Designing a nanobody against 6-carboxy-5,6,7,8-tetrahydropterin synthase

The target is bacterial 6-carboxy-5,6,7,8-tetrahydropterin synthase: MYVRGEKMKVKIGKEFVWQMSHRLPFHKGLCSNIHGHTYKLRVSIVGEPDENGFLIDFYELMSAVQPIIDQLDHSFVVDSNDTEVIEFLRKNNFRYVIIPSTTTSENLAFWIANQIVEKFQKYPNLEKLIVRFYETFDSFAEVELPLR

The starting nanobody, numbered sequentially along its chain: QVQLQESGGGLVQAGGSLRLSCAASGRLFSLMPMGWYRQAPGKEREFVATINFDGDTNYADSVKGRFTISRDNAKNTVYLQMNSLKPEDTAVYYCAATTLYDPNLERPKESDYLYWGQGTQVTVSS

Computed backbone of the complex, before any changes:
């Protein structure tokens, strides 16, 4: 599809919302305490529509992302180095997900993007994956990864 | 971040044994439940065995008593010892890992595993 002699680029996306707990043990303020957020994630892809006008089916987008959201939902997301909280979670038989970094919005956005990027690389018309991770309704971190 | 690499597959006669290995990269290994799945041609991928971070194991009914999963945290490796092999065990075997713990599940669901190896072929001839 061309506009003024150039191929048209289109973005489609889907938002996901869940509840999750964490802490930032290095933080000098209140975020060093165990707390939770209602998180929002926007996953977007950018590319050139095919001959039928599609980037991909929204179901395919959802299927790539939903498994990760399901794991994070109602879990404590914990830095592998936060051994005191890991011991607490295990001792009390709580649901958790361990990641290899601190649980900042930046790191969570990056971690999620890396979990899903390969699922989109098989589509030749897709060029970019954008993951926007909201910690609050108006505060976010965003990661862009090339697919080509 | 976590990369998994299976090895030890091959051709074996029925009644024989093989040991599969799965080497994991990264510092999270000792924290991760690990599992083995297999997929025969034309069939859906199926659960074989899991081992939790604390050593607790679960097995598919079809392999109980014949297969043993184990882990060596010092070597970042999980093993699948397969004894009394049958032609029905012929499949590509995949190593999988997660950092999810869900107290409501006896073992992680297949969809809970975020990290997968490329697989190793096991062929059991009659």
């Amino acid at each position: 599809m061309y506009v003024r002699g150039e191929k048209m680029k289109v973005k489609i996306g889907k938002e996901f919302v869940w509840q999750m707990s964490h802490r930032l043990p290095f933080h000098k303020g209140l975020c060093s305490n165990i707390h939770g957020h209602t998180y929002k994630l926007r996953v977007s892809i950018v590319g050139e529509p095919d001959e039928n006008g599609f980037l991909i089916d929204f179901y395919e987008l959802m299927s790539a992302v939903q498994p990760i959201i399901d794991q994070l939902d109602h879990s404590f997301v914990v830095d592998s180095n936060d051994t005191e909280v890991i011991e607490f979670l295990r001792k009390n038989n709580f649901r958790y997900v361990i990641i290899p970094s601190t649980t900042t919005s930046e790191n969570l956005a990056f971690w999620i993007a890396n979990q899903i990027v390969e699922k989109f690389q098989k589509y030749p018309n897709l060029e970019k994956l954008i993951v926007r991770f909201y910690e609050t309704f108006d505060s976010f971190a965003e990661v862009e990864l090339p697919l080509r | 971040q976590v990369q998994l690499q299976e090895s030890g597959g091959g051709l074996v006669q029925a009644g024989g044994s093989l040991r599969l290995s799965c080497a994991a990269s990264g510092r999270l290994f000792s924290l991760m439940p690990m599992g083995w799945y297999r997929q025969a041609p034309g069939k859906e991928r199926e659960f074989v065995a899991t081992i939790n971070f604390d050593g607790d194991t679960n097995y598919a009914d079809s392999v109980k008593g014949r297969f043993t999963i184990s882990r060596d945290n010092a070597k970042n490796t999980v093993y699948l010892q397969m004894n009394s092999l049958k032609p029905e065990d012929t499949a590509v075997y995949y190593c999988a890992a997660t950092t999810l713990y869900d107290p409501n599940l006896e073992r992680p669901k297949e969809s809970d595993y975020l990290y997968w190896g490329q697989g190793t072929q096991v062929t059991v001839s009659s």

Every structure and effect here is a computed prediction, and none has been confirmed by experiment.

1. What does the bulky Ser111Trp substitution do in the binder's CDR3 loop? Prediction: affinity is essentially unchanged in the model, and the starting design remains the reference. Ser111 hydrogen-bonds to target Gln71 through its backbone, whereas tryptophan only grazes that residue, and binder Leu100 loses contact with target Val97. The large ring apparently finds little to rest on.

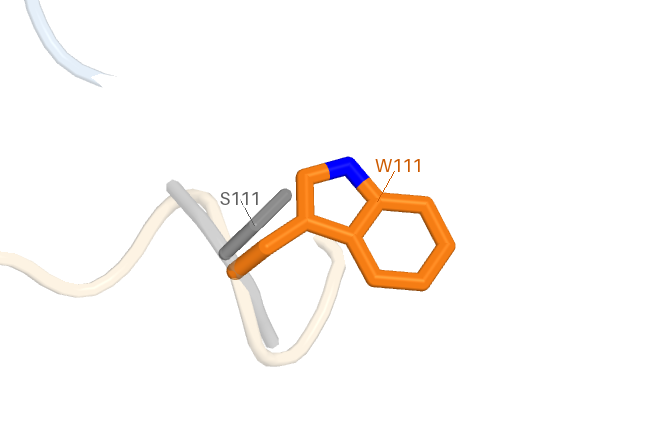
Ser111Trp, old side chain gray and new orange, with no target residue (blue in other close-ups) near enough to draw. Dashes in these pictures mark polar contacts in a single prediction; a bond that most other predictions lack is treated as absent in the text.

2. How does Thr99Phe, also in CDR3, fare? Prediction: the mutant comes out behind the reference. Thr99 hydrogen-bonds to the backbone of Ile98, in a target strand, through both its own backbone and its hydroxyl. Phenylalanine keeps only the packing against Ile98, and binder Arg27 also loses its bonds to target Ser80 and Asn81. Nonpolar bulk seems a poor replacement for the hydroxyl.

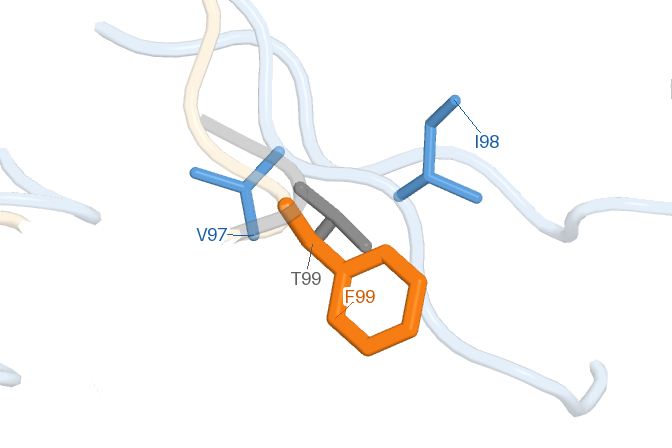
Thr99Phe beside target Val97 and Ile98.

3. What happens when CDR3 takes Leu100Phe and Asn104Arg together? Prediction: computed affinity rises, and this mutant becomes the reference. Phe100 lies against target Gln71, Arg95 and Val97, as leucine did, and may cover them more fully. Asn104 had no stable contact, while Arg104 puts a positive charge near target Arg95, normally an unfavorable arrangement. The ring is the more appealing explanation, but neither substitution is tested alone.

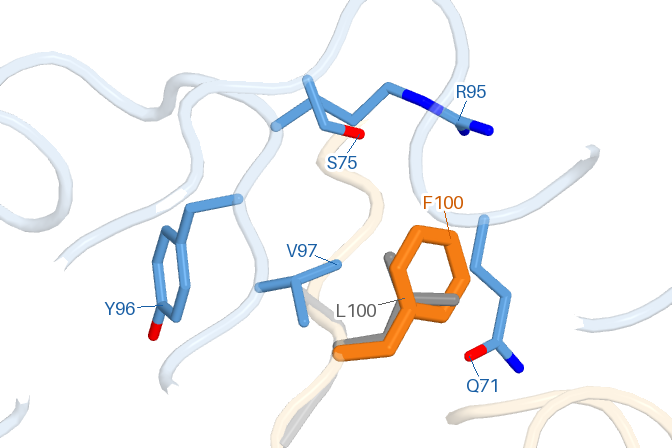
Leu100Phe with target Gln71, Ser75, Arg95, Tyr96 and Val97.

4. What about Leu31Arg in CDR1 with Asp102Thr in CDR3? Prediction: modelled affinity falls sharply, and neither is kept. In the reference, Leu31 rests against target Ser80 and Ile98, and Asp102 forms a salt bridge with target Arg95. The mutant cannot be placed reliably on the target, so its contacts are unknown. Adding charge at a packing site and removing the acidic partner of Arg95 could each be costly.

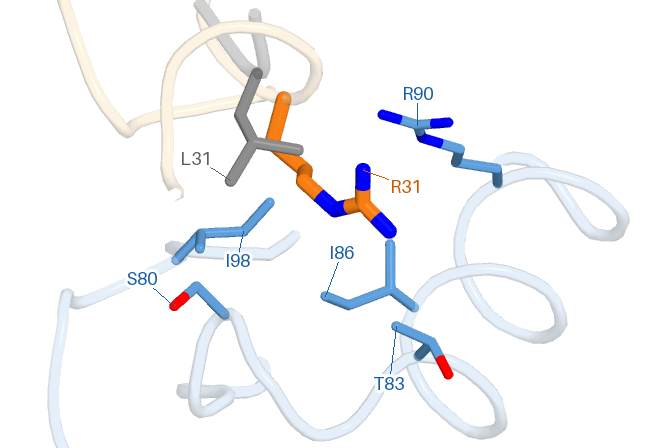
Leu31Arg with target Ser80, Thr83, Ile86, Arg90 and Ile98.

5. How does the target respond to a polar side chain in CDR3, Leu114Gln? Prediction: the mutant comes out ahead and takes over as the reference. Leucine simply packed against target Gln71 and Trp111. Glutamine stays against Trp111 and hydrogen-bonds to Gln71, while the neighboring binder Tyr115 gains a bond to Trp111. A longish side chain with an amide tip plausibly suits this partly aromatic, partly polar helical surface.

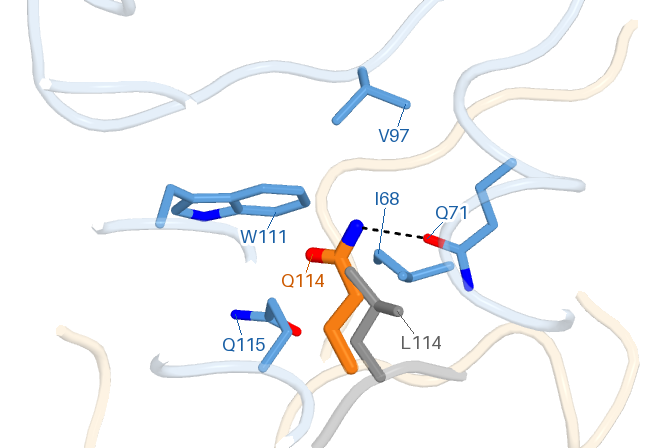
Leu114Gln among target Ile68, Gln71, Val97, Trp111 and Gln115.

6. Does removing a CDR1 charge with Arg27Gln matter? Prediction: expected affinity holds about level, and the reference stands. Arg27 hydrogen-bonds to target Ser80 and the backbone of target Pro100, whereas glutamine makes no lasting contact. These bonds to target loops may be worth little, as is common when water competes for the same groups.

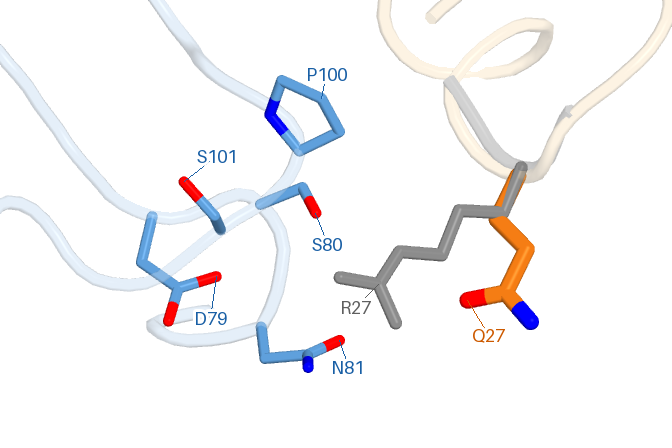
Arg27Gln near target Asp79, Ser80, Asn81, Pro100 and Ser101.

7. What follows from pairing Phe100Ile with Asp112Thr in CDR3? Prediction: the mutant lands far behind the reference. Ile100 still touches target Gln71 and Val97 but no longer reaches Arg95. Thr112 packs against Gln71 where aspartate made a backbone hydrogen bond, and binder Gln114 loses its hold on target Gln71 and Trp111. The disturbance across this patch may explain the drop, though it cannot be assigned to either substitution.

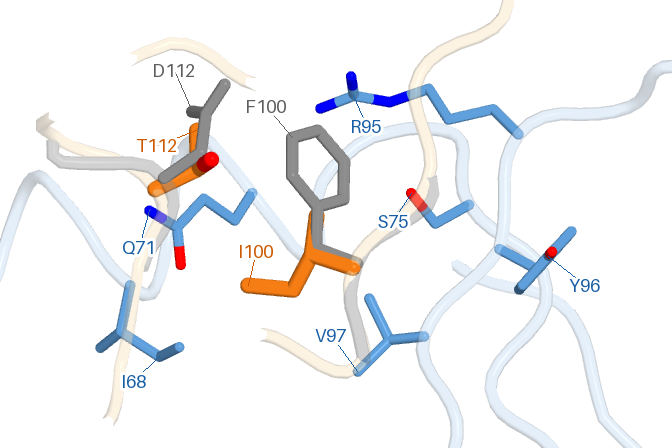
Phe100Ile and Asp112Thr with target residues including Ile68, Gln71, Arg95 and Val97.

8. What does shortening the binder's amide side chain, Gln114Asn, do? Prediction: computed affinity falls, so glutamine stays. The asparagine hydrogen-bonds to target Gln71 and Gln115 but gives up packing against target Trp111, and binder Tyr115 loses its bond to that tryptophan. Glutamine's extra methylene probably lets it bond and pack at once.

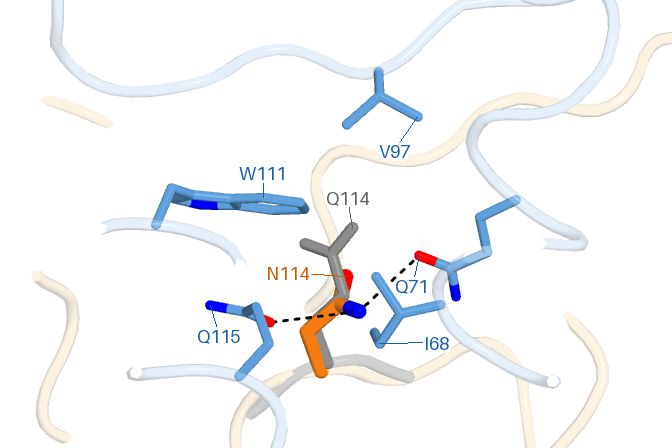
Gln114Asn with target Ile68, Gln71, Val97, Trp111 and Gln115.

9. How does the binder fare with Ser111His? Prediction: the mutant roughly ties with the reference and is not adopted. Serine now only brushes target Gln71, and histidine makes similarly faint contact with target Pro67 and Gln71. As with tryptophan, the side chain appears too peripheral to matter much.

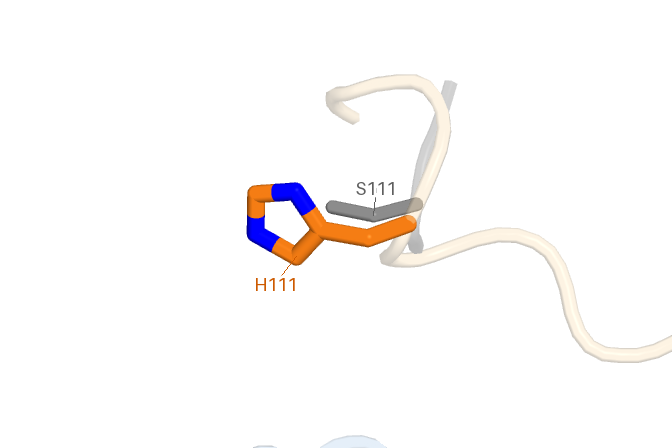
Ser111His, with no target residue close enough to be shown.

10. What is the effect of trimming a CDR3 side chain with Thr99Ala? Prediction: modelled affinity falls steeply, and threonine is retained. Alanine preserves the backbone pairing and packing with target Ile98, but cannot make the side-chain hydrogen bond to its backbone. Phenylalanine also lacked that bond, which points to the hydroxyl as the important feature.

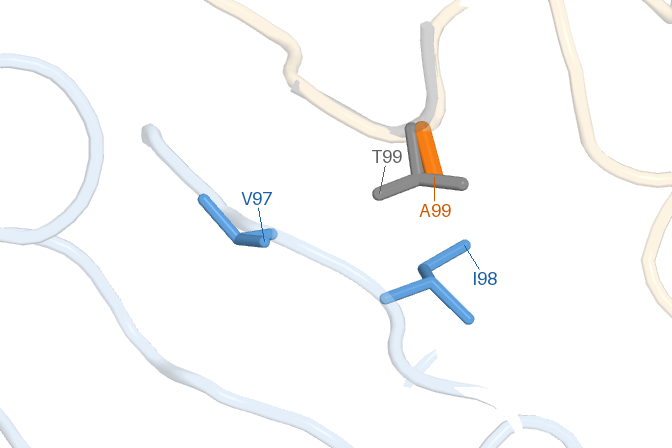
Thr99Ala next to target Val97 and Ile98.

11. What does an aromatic ring bring to the binder in Gln114Tyr? Prediction: this mutant comes out behind and is set aside. Tyrosine keeps a hydrogen bond to target Gln71 and contact with Trp111, and adds packing against target Ile68, Gln71 and Val97. However, binder Tyr115 loses its bond to Trp111, and binder Gln1 parts from target Asn114. The ring may unsettle its neighbors enough to outweigh its own gains.

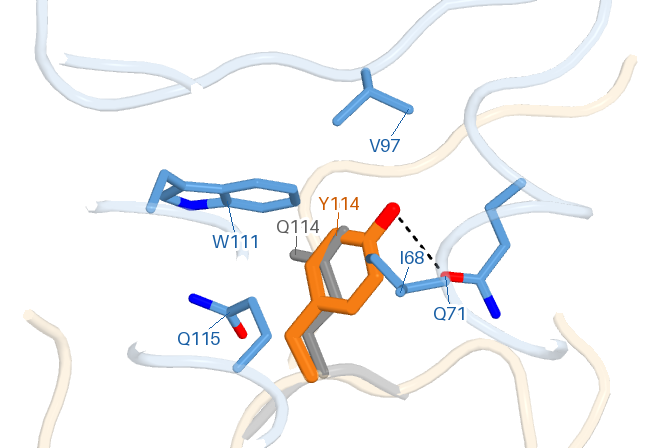
Gln114Tyr among target Ile68, Gln71, Val97, Trp111 and Gln115.

12. How does Phe53Asp in CDR2 combine with Thr99Phe? Prediction: expected affinity falls, leaving the reference in place. Asp53 replaces packing against target Arg90 with a salt bridge. Phe99 keeps its backbone pairing with target Ile98 this time, but again lacks the hydroxyl bond. The result fits the earlier losses at binder position 99 and leaves the aspartate's own effect unresolved.

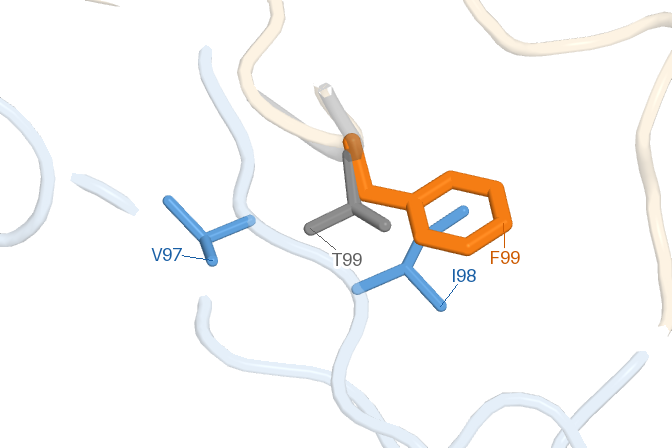
The Thr99Phe substitution of this pair, with target Val97 and Ile98.

13. What comes of Phe100Trp together with Ser111Thr in CDR3? Prediction: the pair comes out far behind and is dropped. Trp100 retains packing against target Gln71, Arg95 and Val97 and adds a hydrogen bond to the Gln71 backbone. Thr111, much like serine, only skims the target. Binder Tyr115 loses its bond to target Gln115, but the contacts do not readily explain so large a fall.

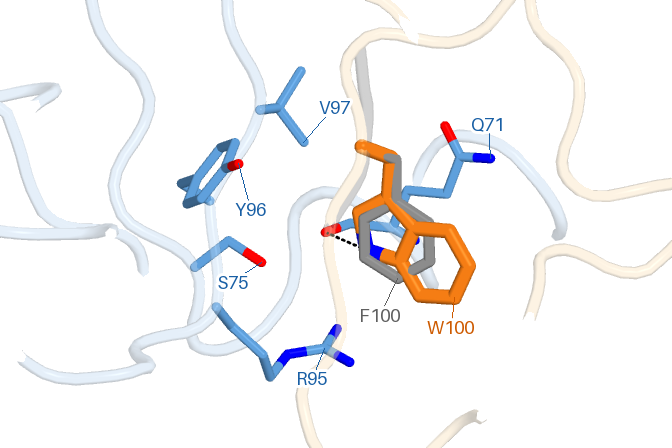
Phe100Trp with target Gln71, Ser75, Arg95, Tyr96 and Val97.

14. Does Pro33Asn in CDR1 make a difference? Prediction: computed affinity rises, making this mutant the reference. Neither proline nor asparagine touches the target consistently, so the contacts offer no explanation. Replacing proline frees the backbone and might help the loop settle, but that is conjecture.

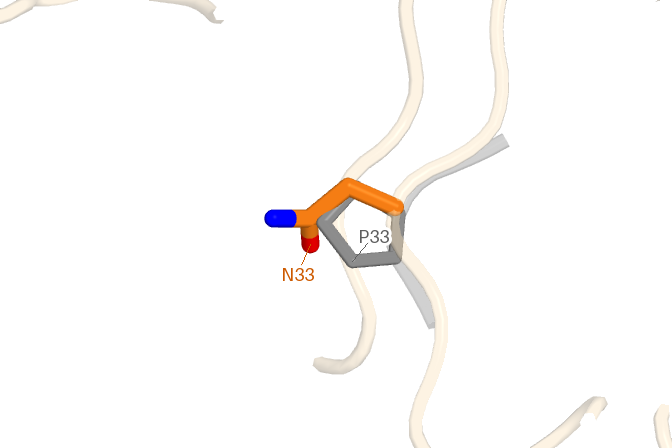
Pro33Asn, with no target residue within drawing range.

15. What do Thr98Leu and Arg104Gln do together in CDR3? Prediction: modelled affinity falls a long way, and both are discarded. Thr98 lightly touched target Gln71, while leucine has no stable contact. Gln104 removes the like charge near target Arg95 and lies against target Pro100 instead. The whole nanobody sits differently, so the result says little about relieving that repulsion alone.

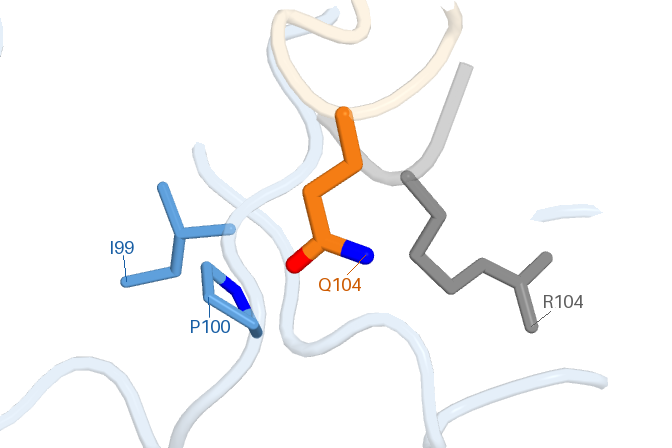
Arg104Gln near target Ile99 and Pro100, with the old binder laid onto the new pose.

The best design carries Pro33Asn, Leu100Phe, Asn104Arg and Leu114Gln, and comes out far ahead of the start in the prediction, with a confidently modelled interface: QVQLQESGGGLVQAGGSLRLSCAASGRLFSLMNMGWYRQAPGKEREFVATINFDGDTNYADSVKGRFTISRDNAKNTVYLQMNSLKPEDTAVYYCAATTFYDPRLERPKESDYQYWGQGTQVTVSS

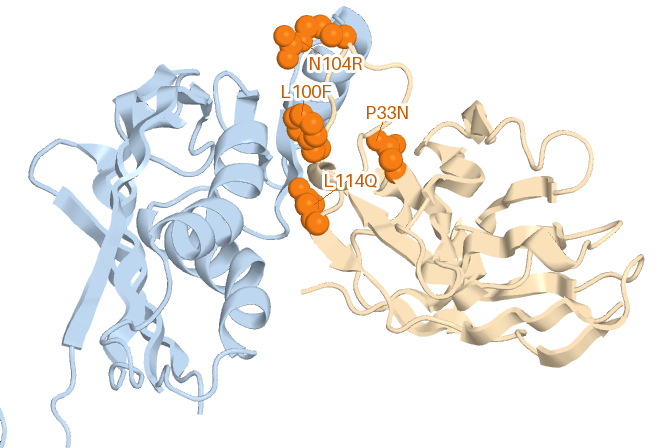
The final complex, target pale blue and binder pale orange, with side chains that differ from the start as orange spheres.

The predictions favor a CDR3 that runs along the target from Asn93 to Ile98 and also reaches the helical residues Gln71 and Trp111. Binder position 99 calls for threonine, apparently for its hydroxyl bond to the target backbone. Position 114 does best with glutamine, which bonds to Gln71 while packing against Trp111. Phe100, covering target Gln71, Arg95 and Val97, and Asp102, paired with Arg95, are worth keeping, although each is changed only alongside another residue. Binder Tyr101 and Pro103 pack around target Asn93 and Phe94 and are never varied.

Outside CDR3, the favored binder keeps nonpolar Leu31 against target Ile98 and Phe53 against target Arg90, and has asparagine in place of proline at position 33. Single substitutions at binder positions 27 and 111 barely move predicted affinity. The predictions argue against removing the hydroxyl at 99, using a shorter, aromatic or purely nonpolar side chain at 114, and choosing a substitution merely because it adds contacts.